# Tuning a minibinder against Acanthamoeba CSP 21

The starting design is a 66-residue minibinder that lies along a strand of its target, the putative cyst specific protein CSP 21 of Acanthamoeba castellanii.

Target sequence: MSYWRPVSQSRKDEEETPAVDIVCVDGSEGADRAMQFALRETPPDHRLMLLFGAYVPHKEELSWGTFSVSSMREGHYWDKELPDVYIKYTDMCQKAGRKCDFIHFHFDRMSKFGDSVCSIADRHHAQNVILARRRRSERSFLGRFLGSGSQAVVDRCGDIPITLVTVKPDESK

Starting design: MEVPANPYLSFTSDGEILLDIELDPEHADKVIEDLKANNIKIKDVYPLGDTVIIVVYLDPDFLKKR

Modelled complex:
């Protein structure tokens, strides 16, 4: 295994790595509220990582589950919604004076969504994963078939704390 | 030319646009050689559990597409 580098000298010695909080975003109103919650309630010296998972039907192979240079050049690993989602949430970060990382991936079933979120959370030692809890009446046209994204994360993240942000009742404002 | 993998796109707070390619170690050499042959810059290669992560730089022109 000589082609990969050893893990660098470990971050334990030479740096105080900022704690990480994760926010799952998707452009929806619920994700907006989860993002606003995170900006208000997480310590500003934590690194905030925004995760945008996009559903892609399994039959659209080559946009997930494999890698090739040609697929990368053809843009198979990002969606047409990506620029709008990225700009929206990074603008929120900029206005709050907060540095944010943004990560985008595809999933074809909620178990993959959960696996991806939790793998990223483990990789970065996230202290919290923040995401919206949808009301049943809000529907997800795929909700009954695919299941709940928040449940998939809860089922898969082990000991990582999970914060579910619910949509408040309608208010006159 | 095509291997099983879990690619995901990253935008760092420092303005880097990266693709993280998670794959089985048996595919890593071939993918690294393909990336180099196509003049794609590799930022890092490291193990993660039973997998290997290859991190490559992407062209900022992604942001100019709608």
């Amino acid at each position: 295994m000589s082609y990969w580098r050893p893990v660098s000298q470990s971050r334990k010695d030479e740096e105080e790595t900022p704690a990480v909080d994760i926010v799952c975003v998707d452009g929806s109103e619920g994700a907006d509220r989860a993002m606003q919650f995170a900006l208000r309630e997480t310590p500003p010296d934590h690194r905030l990582m925004l995760l945008f998972g996009a559903y892609v039907p399994h039959k659209e192979e080559l946009s997930w589950g494999t890698f090739s240079v040609s697929s990368m050049r053809e843009g198979h690993y990002w969606d047409k919604e990506l620029p709008d989602v990225y700009i929206k949430y990074t603008d929120m970060c900029q206005k709050a004076g907060r540095k944010c990382d943004f990560i985008h991936f595809h999933f074809d079933r909620m178990s993959k969504f959960g696996d991806s979120v939790c793998s990223i959370a483990d990789r970065h030692h996230a202290q919290n994963v923040i995401l919206a809890r949808r009301r049943r009446s809000e529907r997800s046209f795929l909700g009954r078939f695919l299941g709940s994204g928040s449940q998939a994360v809860v089922d898969r993240c082990g000991d990582i704390p999970i914060t579910l942000v619910t949509v408040k009742p309608d208010e006159s404002k | 030319m095509e291997v099983p993998a879990n690619p995901y796109l990253s935008f760092t707070s420092d303005g880097e646009i990266l693709l993280d390619i998670e794959l089985d170690p048996e595919h890593a050499d071939k993918v690294i050689e393909d990336l180099k042959a196509n003049n794609i810059k590799i930022k890092d290669v490291y193990p993660l559990g039973d997998t290997v992560i290859i991190v490559v730089y992407l062209d900022p022109d992604f942001l100019k597409k709608r």

The binder's first strand pairs with the target, with binder L9 and F11 making backbone hydrogen bonds to target H104 and F102. Near the N-terminus, binder V3 and A5 bond in the same way to target F67 and G65. Binder L19, I21, V31 and L35 gather around the ring of target F67, while binder D20 forms a salt bridge with target R123.

All structures and binding outcomes here are predictions, with no laboratory measurements behind them. Each variant is made from, and compared with, the current lead, meaning the best design so far.

## Variant 1: L48F and K64P

Together, L48F and K64P are predicted to strengthen binding. Neither original residue holds a steady contact. Now F48, on the third strand, rests against target D122 and R123, while P64, in the C-terminal loop, meets target W78 and P83 and hydrogen-bonds through its backbone to target Y3. Aromatic rings suit arginine's flat end, and proline fits well against tryptophan, so either mutation could contribute. Both are carried forward.

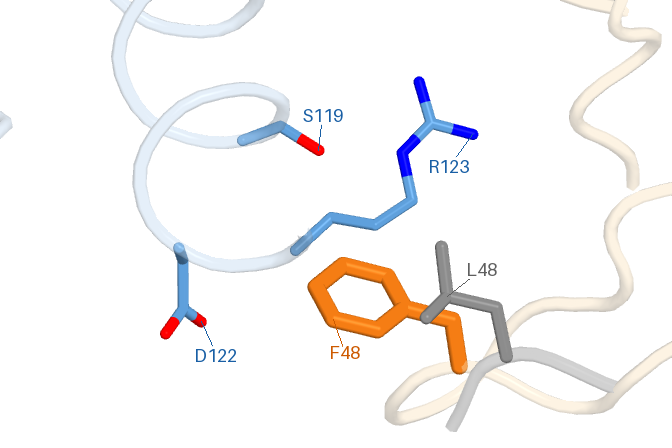
L48F beside target S119, D122 and R123, with the old side chain in gray, the new one in orange and target residues in blue. Here and below, any dashes link polar atoms that lie close in one sampled model; only those that persist from model to model count as bonds in the text.

## Variant 2: S13G and P64G

The variant with S13G and P64G ranks worse. G13 keeps a backbone hydrogen bond to target D101 but lacks serine's side-chain bond, and G64 gives up proline's contacts with target Y3, W78 and P83. Lost contacts and looser loops are both plausible costs.

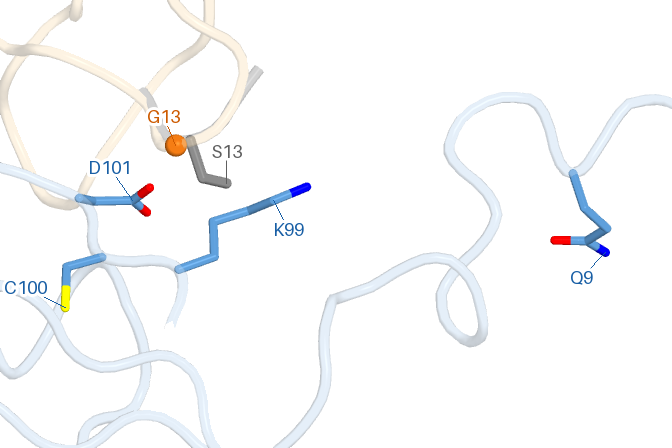
S13G with target Q9, K99, C100 and D101.

## Variant 3: F11H and E22Q

F11H with E22Q is predicted to weaken binding greatly. In the lead, binder F11 lies among target W4, L82, Y86 and F102. Histidine preserves the strand pairing and hydrogen-bonds to Y86, but packs against Y86 alone, and the binder shifts. Position 22 only grazes the target before and after. A polar ring may suit this hydrophobic patch poorly, although its effect is not isolated.

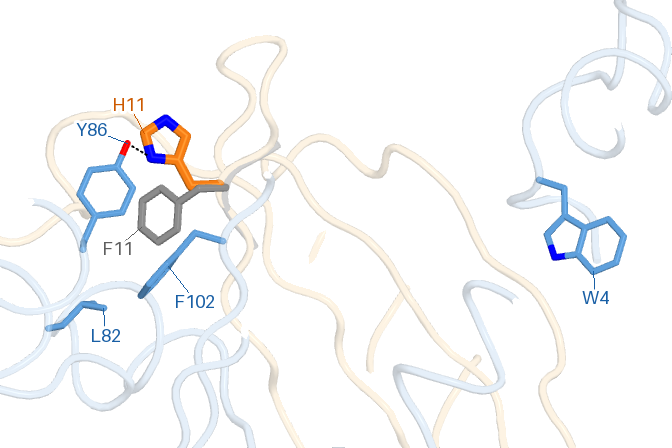
F11H among target W4, L82, Y86 and F102.

## Variant 4: E2L and K43T

The pair E2L and K43T is computed to be unfavorable. Leucine still touches target T66 but cannot make glutamate's hydrogen bond to it, and the binder shifts. Position 43 has no lasting contact in either form. The missing bond may matter, though an indirect effect of K43T remains possible.

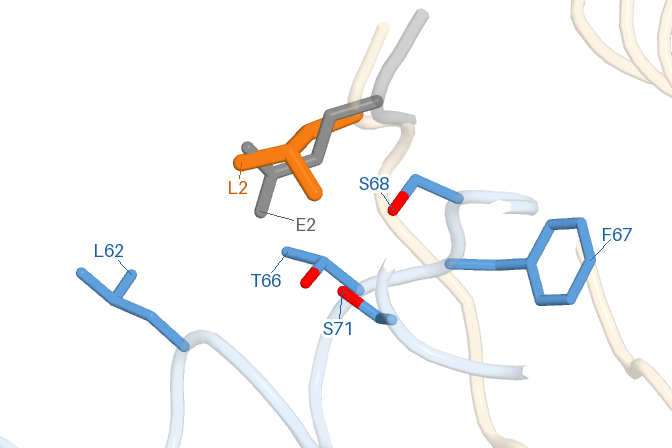
E2L near target T66, F67 and S68.

## Variant 5: P7D, N38H and P64K

With P7D, N38H and P64K, the ranking is about the same, and the lead stays. D7 loses proline's packing against target Y77, H38 keeps the contacts with target V69 and R73, and K64 finds no steady partner. The binder resettles, bringing its L9 and L58 against Y77, which may offset the losses. Proline at 64 is evidently dispensable in this combination.

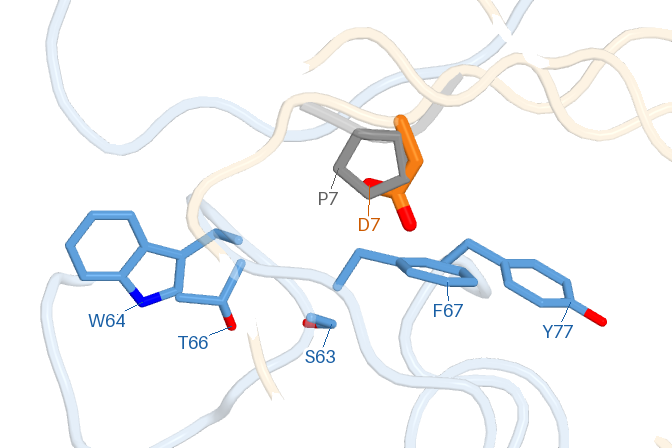
P7D beside target W64, F67 and Y77.

## Variant 6: F11H and S13A

Combining F11H with S13A is predicted to weaken binding. H11 again exchanges broad hydrophobic contact for a hydrogen bond to target Y86. A13 loses the side-chain bond to target D101, but nestles against target R47, K99 and C100 and adds a backbone bond to C100. A second setback involving F11H adds to the suspicion that histidine fits poorly here.

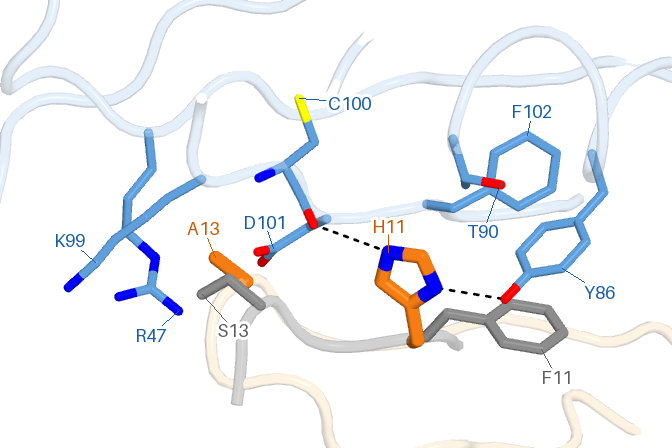
F11H and S13A with target R47, Y86, K99, C100, D101 and F102.

## Variant 7: Y8W, L9F and K65R

The mutations Y8W, L9F and K65R give a design that ranks far worse. W8 still lies against target I103, F105 and I120, but loses tyrosine's packing and hydrogen bond with target S116. F9 reaches target Y77 and W78 in addition to H104, and R65 makes no steady contact. Larger rings may strain the fit of the paired strand, but the contacts alone do not explain so large a drop.

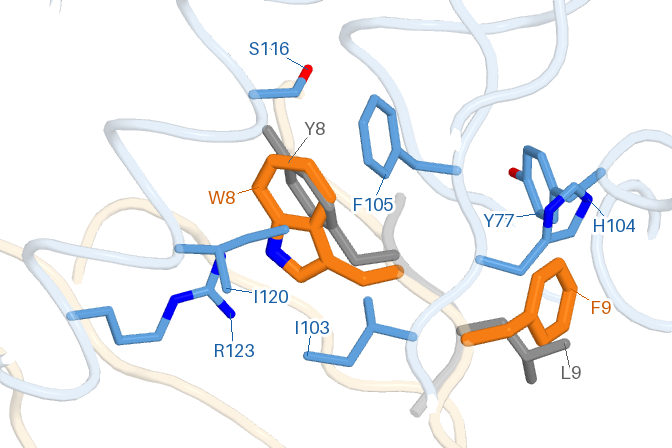
Y8W and L9F with target Y77, I103, H104, F105, S116 and I120.

## Variant 8: E2D, P7L and D44E

The set E2D, P7L and D44E is computed to be favorable. The shorter D2 hydrogen-bonds to target S68 in place of T66. L7 keeps the contact with target Y77 and extends to target F67, joining the hydrophobic cluster around that ring. Position 44 has no steady contact either way. The first two mutations offer the likelier explanations, though neither is tested alone. All three pass into the new lead.

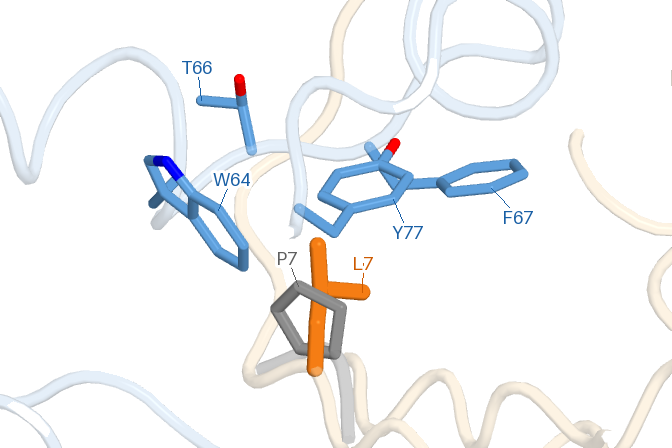
P7L beside target W64, T66, F67 and Y77.

## Variant 9: F11M, I21F and V56W

Introducing F11M, I21F and V56W is predicted to weaken binding. M11 retains target Y86 and F102, F21 remains on target F67, and W56 gains packing against target F67 and M72. However, the binder shifts, and its D2, V3 and A5 lose their hydrogen bonds to the target. Extra bulk around F67 may displace the binder's N-terminal segment.

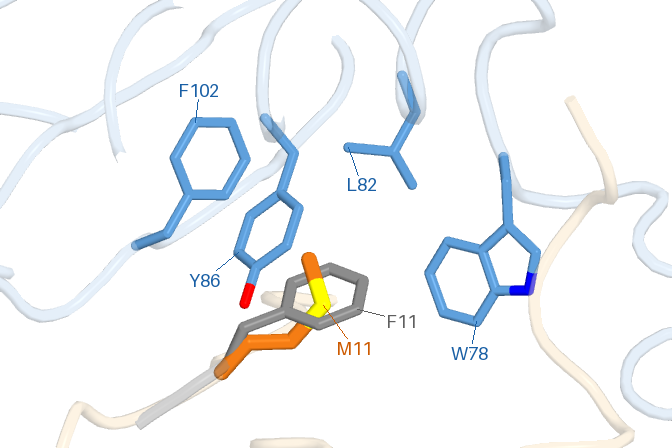
F11M among target W78, L82, Y86 and F102.

## Variant 10: D2N and L63Q

D2N and L63Q leave predicted binding essentially unchanged and are not kept. N2 bonds to target S68 as aspartate does, suggesting that the negative charge is not essential. Q63 trades leucine's contact with target W78 for a hydrogen bond to target Y86.

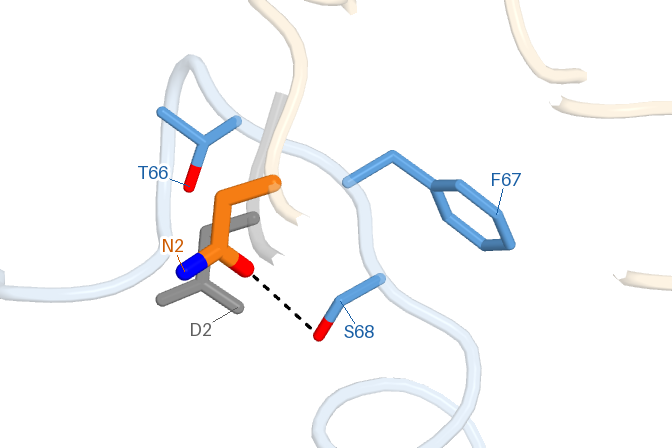
D2N next to target T66, F67 and S68.

## Variant 11: L58K, F62L and P64R

A variant carrying L58K, F62L and P64R ranks worse. K58 stays against target M72 and adds hydrogen bonds to its backbone and to target Y77. Position 62 moves from target R73 to W78, while R64 loses proline's contact with W78. The salt bridge from binder R66 to target D84 also disappears. The new bonds apparently fail to compensate for the rearranged loop.

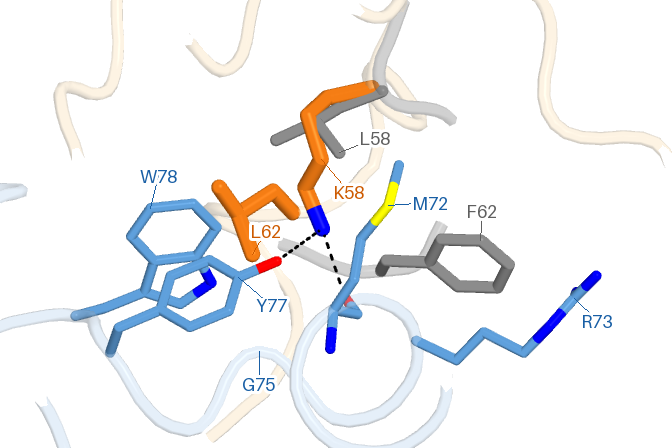
L58K and F62L with target M72, R73, Y77 and W78.

## Variant 12: S10T, F11L and L35E

The combination of S10T, F11L and L35E is computed to be roughly neutral, so the lead stands. T10 gains contact with target I103, L11 keeps target Y86 and F102, and E35 gives up leucine's place against target F67. Gains and losses may cancel. In this setting, at least, a nonaromatic hydrophobic residue can serve at position 11.

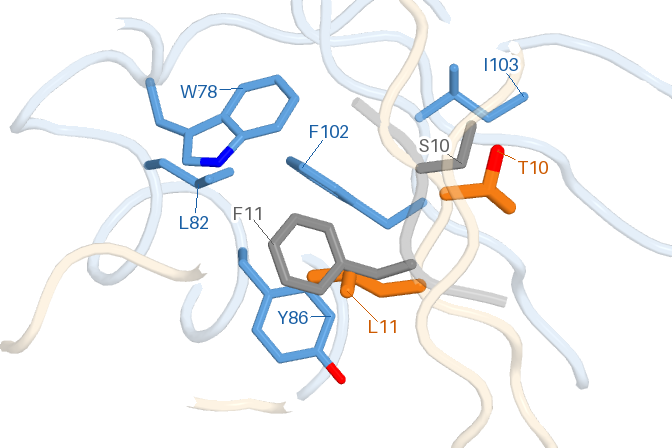
F11L and S10T with target L82, Y86, F102 and I103.

## Variant 13: D2E, T12S and N38H

Taken together, D2E, T12S and N38H are computed to be unfavorable. E2 switches its hydrogen bond from target S68 back to T66. Position 12 remains peripheral, and H38 keeps asparagine's contacts while adding packing against target R73. The switch at position 2 is a plausible cause, but the contacts do not settle the matter.

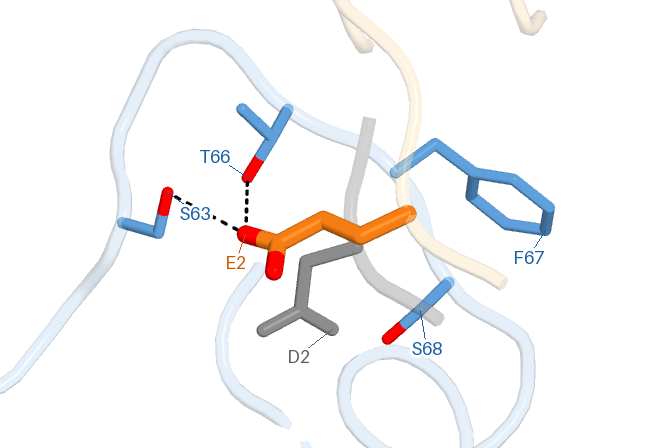
D2E near target S63, T66, F67 and S68.

## Variant 14: D2E, L7R and I40V

With D2E, L7R and I40V, the design ranks worse. E2 again bonds to target T66, merely touching S68. R7 stays on target F67 and reaches target H76 and the backbone of S63 and T66, but leaves Y77. V40 still meets target M72. The longer acid at position 2 or a charge beside the hydrophobic cluster could be responsible.

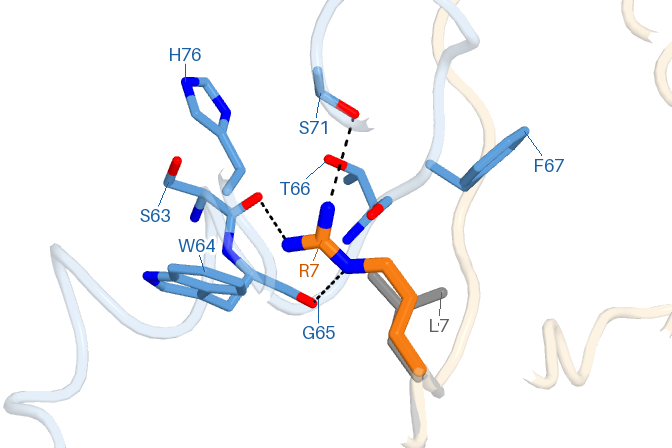
L7R with target S63, T66, F67 and H76.

## Variant 15: V3D, Y8D and S10Y

V3D, Y8D and S10Y are jointly predicted to weaken binding. D3 loses the backbone bond to target F67, and the bonds from binder D2 and A5 go too. D8 forms a salt bridge with target R123 but sheds tyrosine's packing against target I103, F105 and S116. Y10 adds contact with I103 and a hydrogen bond to target H124, apparently too little to cover these losses.

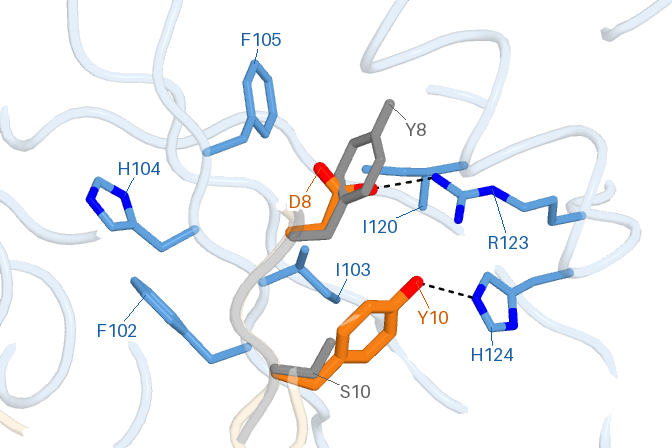
Y8D and S10Y with target I103, F105, I120, R123 and H124.

## Variant 16: A5D and S10A

Pairing A5D with S10A is computed to be unfavorable. D5 loses alanine's backbone bond to target G65, and binder D2 and V3 lose their bonds to target S68 and F67. Position 10 only brushes the target in either form. Aspartate may be hard to accommodate here, illustrating how a side-chain change could undo bonds made by the backbone.

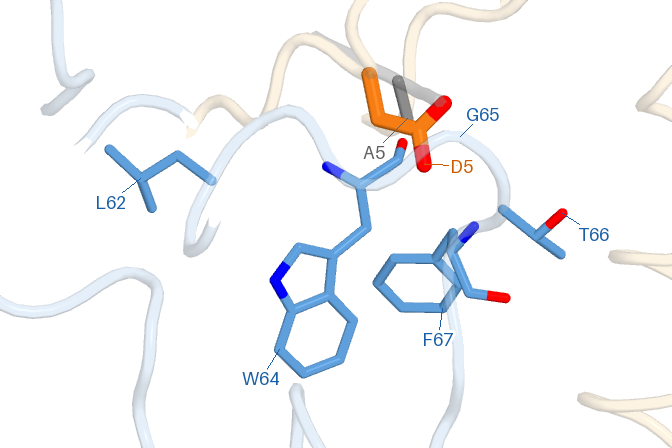
A5D beside target L62, W64, G65, T66 and F67.

## The final design

The best design is variant 8, which carries E2D, P7L, D44E, L48F and K64P. It ranks far better than the start, and its interface is predicted with confidence.

Final sequence: MDVPANLYLSFTSDGEILLDIELDPEHADKVIEDLKANNIKIKEVYPFGDTVIIVVYLDPDFLPKR

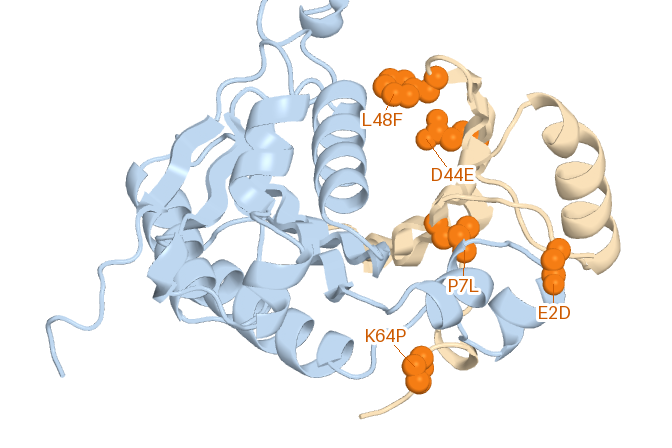
The whole final complex, with the target in pale blue, the binder in pale orange and side chains that differ from the start as orange spheres.

## What this target wants from a binder

The predictions favor backbone pairing in two regions: binder L9 and F11 with target H104 and F102, and binder V3 and A5 with target F67 and G65. Every variant that loses the N-terminal pairing ranks worse. Beside it, position 2 appears best served by a short polar side chain, aspartate or asparagine, that bonds to target S68.

Hydrophobic packing surrounds these bonds. The favored design has leucine at 7 against target F67 and Y77, tyrosine at 8 against target I103, F105 and I120, and phenylalanine at 11, where leucine also seems tolerated. Binder L19, I21, V31 and L35 complete the cluster around F67. Target R123 receives both a salt bridge from binder D20 and the ring of binder F48, while binder L63 and P64 rest on target W78.

The predictions argue against histidine at 11, aspartate at 3, 5 or 8, larger rings at 8 and 9 together, and added bulk at 21 and 56. Because every variant combines mutations, these preferences remain inferences. Overall, the predictions favor adding contacts where the existing backbone pairing and hydrophobic packing can stay intact.